A binder at this site on the DUF2188 domain-containing protein from Cupriavidus has to satisfy mixed chemistry: a helix displaying hydrophobic side chains among charged ones, beside a strand rich in arginine. The nanobody structures described here were generated by modelling and the binding effects predicted from them, with nothing measured.

Target sequence: MASKDVHVVAAGDRWAVVADGGHGRETFRTQKEAIAAGWEQARQRQVDLLIHGRDGHVRERNRFGTEPADASG

Starting nanobody: QVQLVESGGGLVQAGGSLRLSCTASGRTFSINYMAWFRQAPGKERDRVSAIHWSFGITWYHDSVKGRFTISRDNAKNTVYLQMNSLKPEDTAVYYCAALVRLSDDTYDSRFYWGQGTQVTVSS

Here is the predicted structure of the unmutated complex.
């Protein structure tokens, strides 16, 4: 089963943490809370975290689970 | 181009403390997050802690929770790692890392590394 990136998106007056494919949504009152949860999920799954603005546009892409291999350089 | 410079490493007895600093500098860049990694001899480089730049959200490896504290000074482009209750197993070269965006394109992010600073904890 392929890993999917984690997204933080606006969900009405709340914020949601979703994986690509839309399963297992969890919502939070604030963007900060959703980012904290998404950060942990992305690290656990070793995928990227994409943070969206309220307009739906991706504002930030973060790699918390897998750093570039050149780290061992 | 972004350069990371670490400082604050050294030799300390078990139970002691050290504070690491890392400053990012260069032309036009935005920091997404900064992180500390460490690599002990013969081991892979492990992530120790990270901090999201805008919101200050922090992450810690389980082995350092409660002992290490990451913080940042946005105005100085500087991240800190306060290391308390140090153990011999914390002995490693500690590397500062930053994920930065060099343009307005959120997919044009680059990961930069410092040269590392040695931390040695004697028993």
């Amino acid at each position: 089963m392929a890993s999917k990136d984690v997204h933080v998106v606006a969900a009405g007056d709340r914020w949601a943490v979703v994986a690509d494919g839309g399963h297992g949504r969890e919502t939070f009152r604030t963007q900060k809370e959703a980012i904290a949860a998404g950060w942990e999920q992305a690290r656990q799954r070793q995928v990227d975290l994409l943070i969206h603005g309220r307009d739906g546009h991706v504002r930030e892409r973060n790699r918390f689970g897998t750093e570039p291999a050149d780290a061992s350089g | 181009q972004v350069q990371l410079v670490e400082s604050g490493g050294g030799l300390v007895q078990a139970g002691g403390s050290l504070r690491l600093s890392c400053t990012a500098s260069g032309r036009t860049f935005s920091i997404n997050y900064m992180a500390w990694f460490r690599q002990a001899p013969g081991k892979e480089r492990d992530r120790v802690s990270a901090i999201h730049w805008s919101f200050g959200i922090t992450w810690y490896h389980d082995s350092v929770k409660g002992r290490f504290t990451i913080s940042r000074d946005n105005a100085k482009n500087t991240v800190y790692l306060q290391m308390n209750s140090l153990k011999p197993e914390d002995t490693a070269v500690y590397y500062c890392a930053a994920l930065v965006r060099l343009s307005d394109d959120t997919y044009d992010s680059r990961f930069y590394w410092g040269q590392g600073t040695q931390v040695t904890v004697s028993s």

Initially, the binder's CDR2 covered the target helix around I35 and W39, while CDR1 and CDR3 lay along target V58 to F64. Each variant was made from the reference, the best design up to that point, and compared with it. Residues belong to the binder unless assigned to the target.

## Variant 1: positions 33 and 109

With Y33->K/S109->K, the binder was predicted to bind the target worse. Y33 in CDR1 had rested against target W39, N62, R63 and F64 and hydrogen-bonded to the R63 backbone, while S109 in CDR3 had grazed target R61. The variant could not be placed reliably, and neither lysine could be blamed individually.

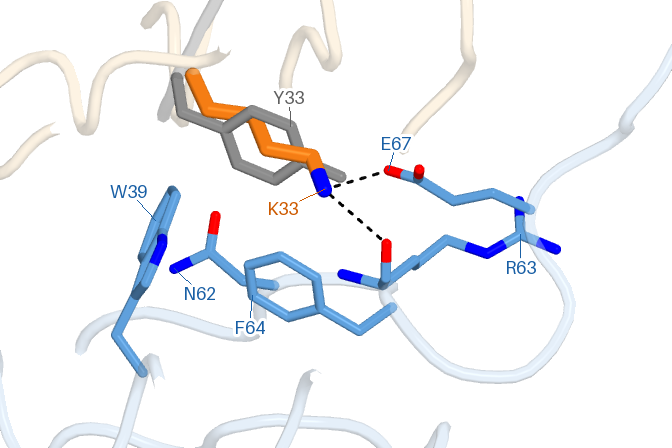
Y33->K near target W39, R63 and F64, with the old side chain gray, the new one orange and target residues blue. These views use one predicted model apiece and draw its polar contacts as dashes; the text follows the consensus of the predictions, so the two can differ.

## Variant 2: position 57

For I57->L, the prediction was much looser binding. I57 in CDR2 had fitted against target I35, A36 and W39, and no dependable arrangement emerged with leucine. Since these side chains are similarly hydrophobic, the helix probably favored isoleucine's branching close to the backbone.

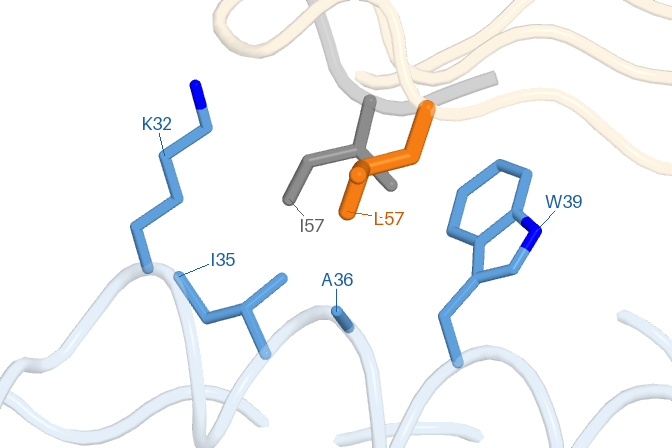
I57->L beside target I35, A36 and W39.

## Variant 3: positions 106 and 111

After T106->I/F111->L in CDR3, predicted binding improved, and this variant became the reference. I106 kept threonine's contacts with target V58 and R59, while position 111 left target P68 and only brushed T66. Hydrogen bonds appeared from R101 to the target R59 backbone and from the Y107 backbone to target R61. The loop may have settled better, though neither replacement was isolated.

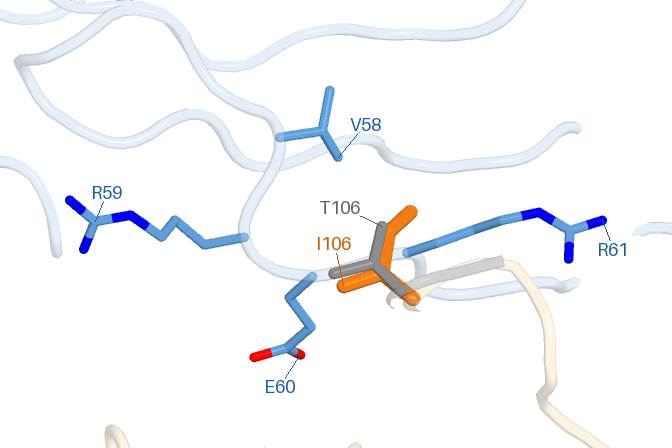
T106->I beside target V58 to R61.

## Variant 4: position 106

The I106->L variant was expected to bind about as tightly as the reference, which was retained. Leucine met the same target residues, V58 and R59, although the Y107 backbone lost its hydrogen bond to target R61. Branching seemed to matter little here.

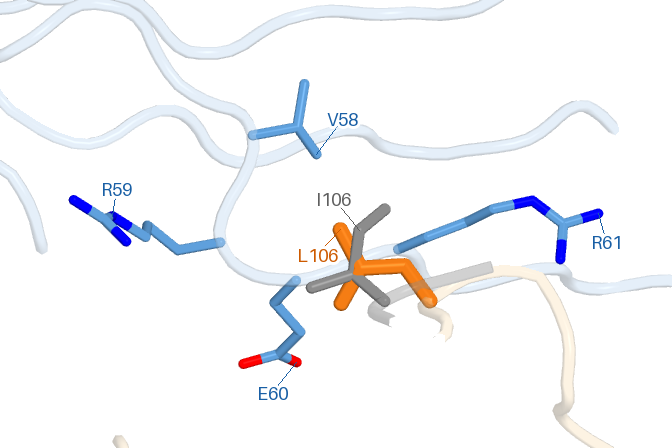
I106->L alongside target V58 to R61.

## Variant 5: position 111

With L111->Y, the binder was predicted to bind equally well. Tyrosine exchanged a marginal contact with target T66 for a hydrogen bond to the target R63 backbone. That bond may only have repaid the cost of removing water from the partners. L111 stayed.

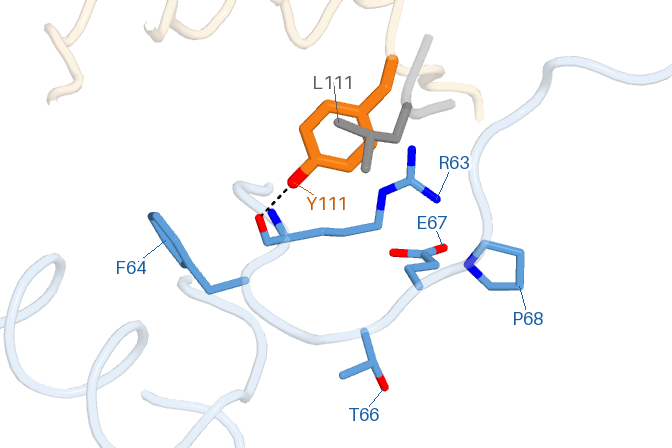
L111->Y near target R63, T66 and P68.

## Variant 6: positions 33, 55 and 111

For Y33->K/F55->Y/L111->F, modelled binding was much like that of the reference, and the set was not adopted. K33 retained contact with target W39 and the bond to the R63 backbone, trading target N62 and F64 for a salt bridge with E67. Y55 hydrogen-bonded to target Q31, and F111 leaned on target E67. Losses elsewhere, including A50's contact with target W39, may have offset these gains.

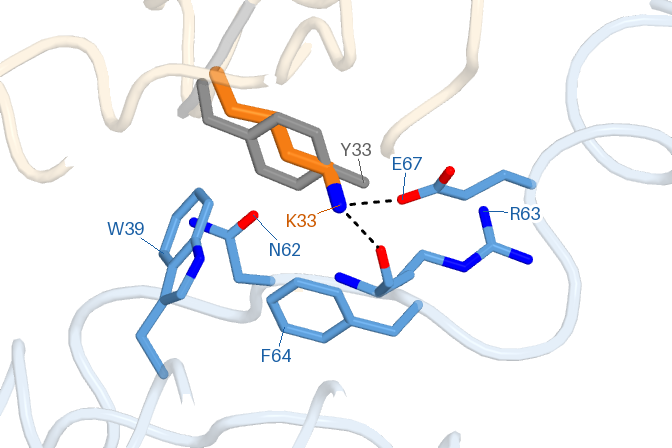
Y33->K among target W39, R63, F64 and E67.

## Variant 7: positions 33, 55 and 107

After Y33->A/F55->G/Y107->P, predicted binding deteriorated sharply, with no reliable placement. The replacements removed rings that had met target W39 and F64 (Y33), target K32 and I35 (F55), and target R61 (Y107). Proline also lacks a backbone NH for hydrogen bonding. Any of these losses could have contributed.

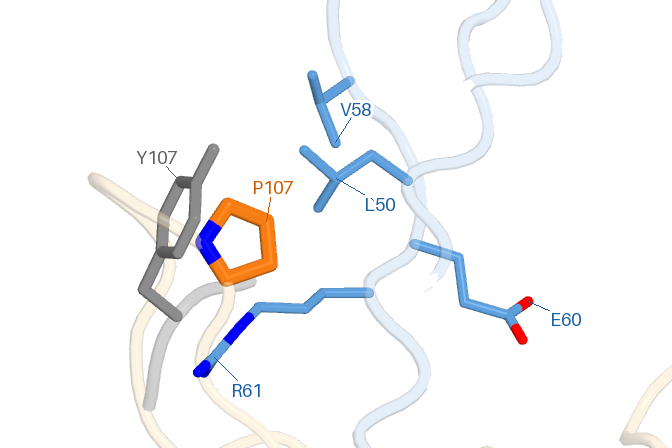
Y107->P laid onto the earlier design's pose, near target L50, V58, E60 and R61.

## Variant 8: position 99

The L99->D variant was computed to bind more tightly than the reference and replaced it. This CDR3 leucine had lain against target N62 and R63. Aspartate stayed against R63 and hydrogen-bonded to its backbone, and its charge plausibly suited the arginine-rich surroundings. S109 gained hydrogen bonds to target R61, while R101 lost its bond to target R59.

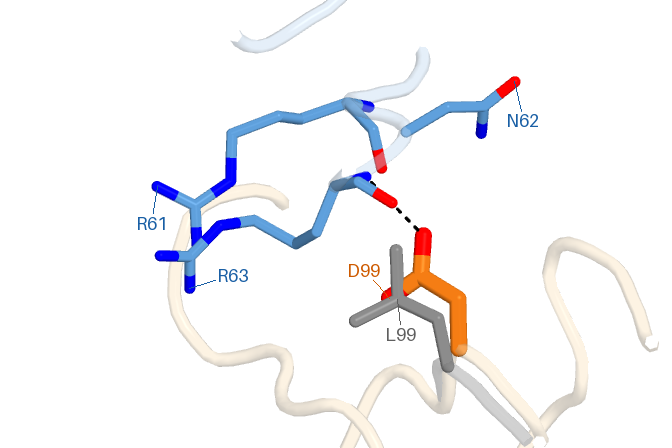
L99->D beside target R61, N62 and R63.

## Variant 9: position 29

With F29->S, the binder was predicted to bind worse. Neither residue at this CDR1 position touched the target consistently, yet D99 lost its hold on target R63 and S109 its backbone bond to target R61. The effect was presumably indirect, perhaps through loop positioning.

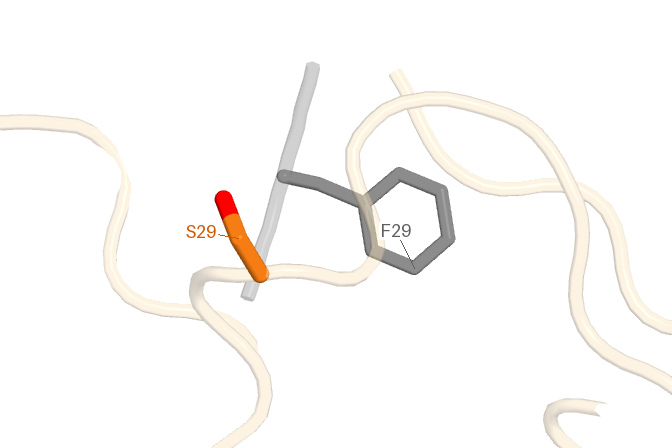
F29->S with the old binder laid onto the new pose and no target residue close enough to draw.

## Variant 10: positions 33 and 107

For Y33->E/Y107->W, the prediction was looser binding. E33 stayed on target W39 and formed a salt bridge with target R43, but gave up target N62 to F64, including the backbone bond. W107 reached target L50, while D99 lost its hydrogen bond to target R63. The new contacts apparently failed to compensate.

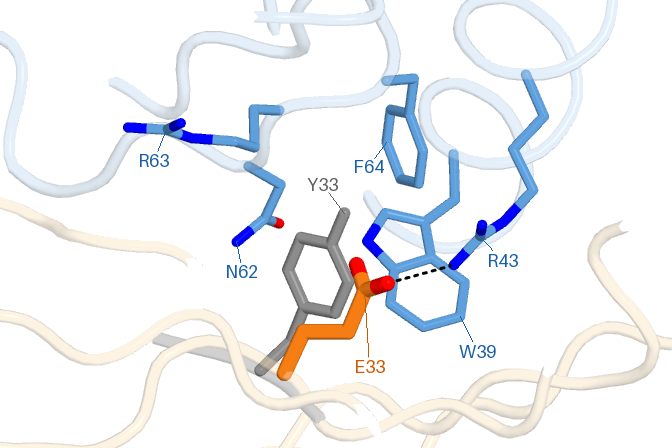
Y33->E among target W39, R43, R63 and F64.

## Variant 11: position 109

After S109->L, computed binding deteriorated greatly. Serine had hydrogen-bonded to target R61 through side chain and backbone, whereas leucine merely lay against target R61 and R63. Y107 also lost its backbone bond to target R61. A small polar residue probably fitted best beside these arginines.

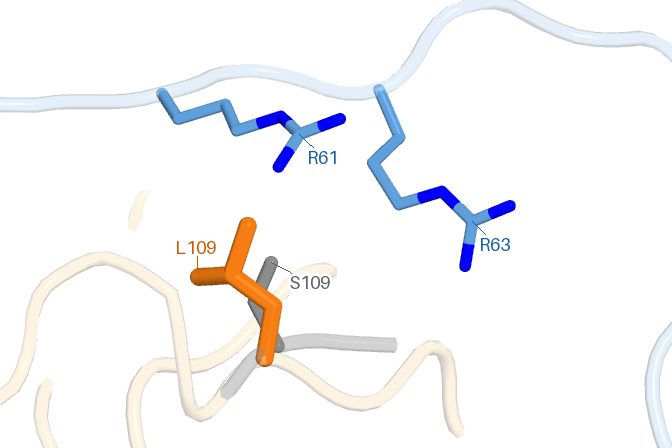
S109->L next to target R61 and R63.

## Variant 12: positions 29, 53 and 106

The F29->S/W53->R/I106->D variant was predicted to bind more tightly and became the reference. Positions 29 and 53 made no lasting target contact before or after, and position 106 let go of target V58 and R59. I57 regained target W39 and Y107 reached target L50, while the hydrogen bonds of Y107 and S109 around target R61 rearranged. These contacts did not clearly explain the gain, which came despite F29->S being unfavorable alone.

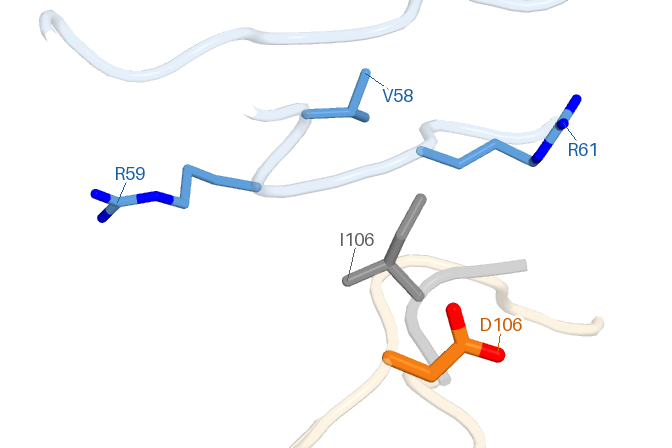
I106->D near target V58, R59 and R61.

## Variant 13: positions 99 and 111

With D99->L/L111->F, the binder was expected to bind far worse. Restoring these starting residues removed the bond from position 99 to the target R63 backbone and left position 111 only skimming that arginine. Y107 also lost its backbone pairing with target R61. This agreed with variant 8, although phenylalanine may have shared responsibility.

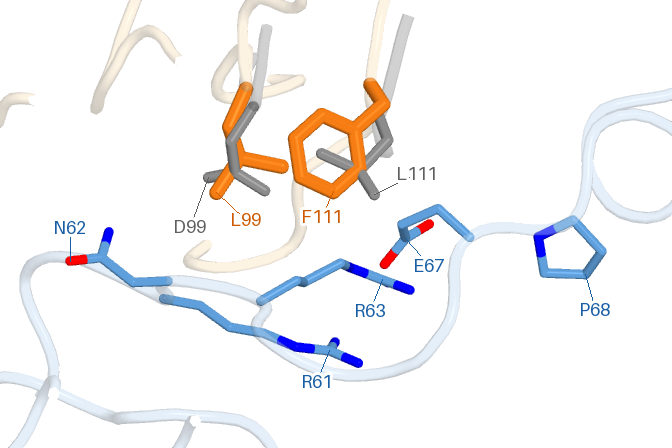
D99->L/L111->F near target R61, N62, R63 and P68.

## Variant 14: positions 33, 107 and 111

For Y33->H/Y107->T/L111->E, modelled binding was far looser, and no trustworthy complex emerged. Y33 had spanned target W39 and N62 to F64, Y107 had covered target L50 and V58 to R61, and L111 had touched target R63. Shrinking the tyrosines plausibly cost packing, but the effects could not be separated.

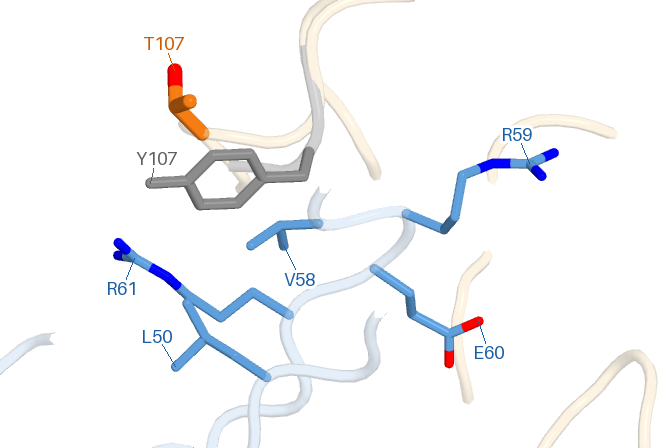
Y107->T beside target L50 and V58 to R61.

## Variant 15: position 55

After F55->W, predicted binding remained comparable, and F55 was kept. Tryptophan preserved the contacts with target K32 and I35, including the hydrogen bond from its own backbone to K32, and extended to target Q31. This end of the helix seemed to accept a larger ring without rewarding it.

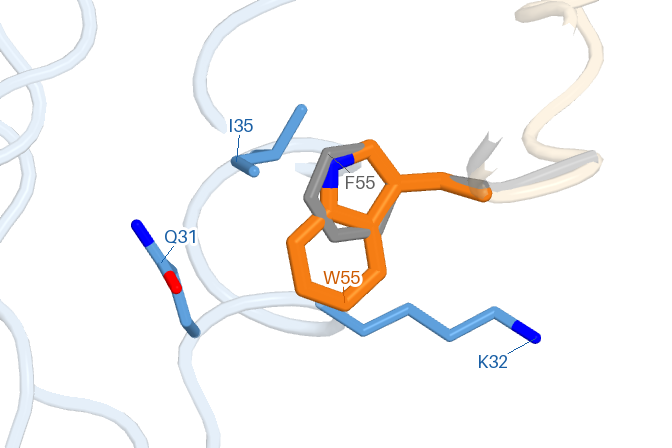
F55->W beside target Q31, K32 and I35.

## Variant 16: positions 58, 99 and 112

The T58->R/D99->S/Y112->N variant was computed to bind far less tightly than the reference. T58 had scarcely reached target W39, Y112 had made no persistent contact, and none of the new residues engaged the target steadily. D99's hold on target R63 disappeared, as did the bonds from N32 and Y33 to the target backbone. Losing aspartate was a likely contributor, though it was not isolated.

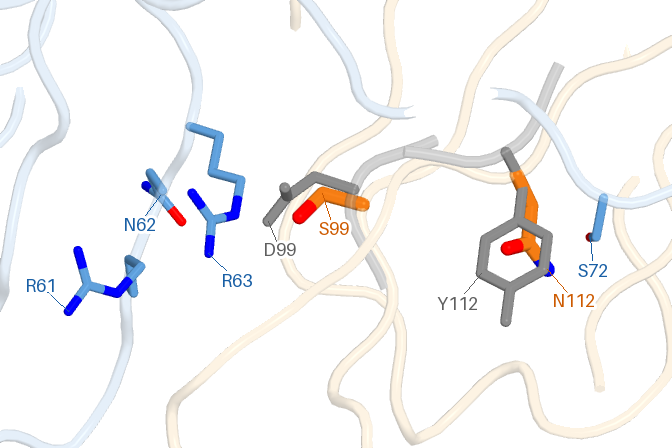
D99->S/Y112->N with target R61, N62, R63 and S72.

## The resulting design

Variant 12 was the best overall, with far better predicted binding than the starting nanobody. Its net replacements were F29->S/W53->R/L99->D/T106->D/F111->L.

Final sequence: QVQLVESGGGLVQAGGSLRLSCTASGRTSSINYMAWFRQAPGKERDRVSAIHRSFGITWYHDSVKGRFTISRDNAKNTVYLQMNSLKPEDTAVYYCAADVRLSDDDYDSRLYWGQGTQVTVSS

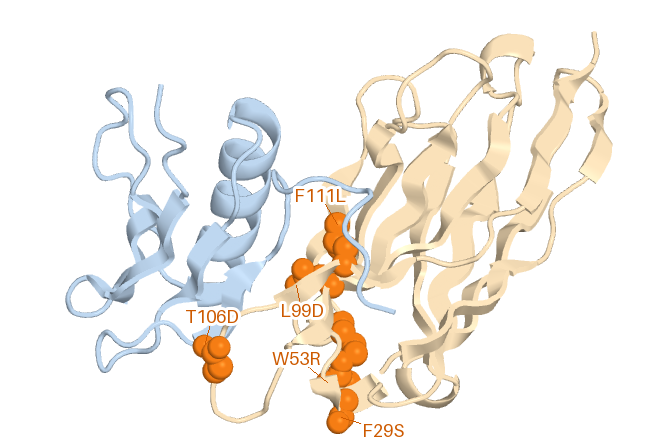
The final complex, with the target pale blue, the binder pale orange and side chains that differ from the start as orange spheres.

Against the target helix, the predictions favored well-fitted hydrophobic groups: isoleucine at 57 and an aromatic ring at 55, with A50, H52 and W59 around target W39. Tyrosine at 33 linked helix and strand, and lysine was tolerated there in only one combination.

Along target R59 to R63, they favored hydrogen bonds to the backbone and acidic or small polar side chains: aspartate at 99 and serine at 109, supported by N32, the broad contact of Y107, and D108's salt bridges to target R61 and R63. Positions 106 and 111 were more permissive. The predictions argued against leucine at 57, 99 or 109, against removing several interface aromatics together, and against assuming that a residue without target contacts can be changed freely.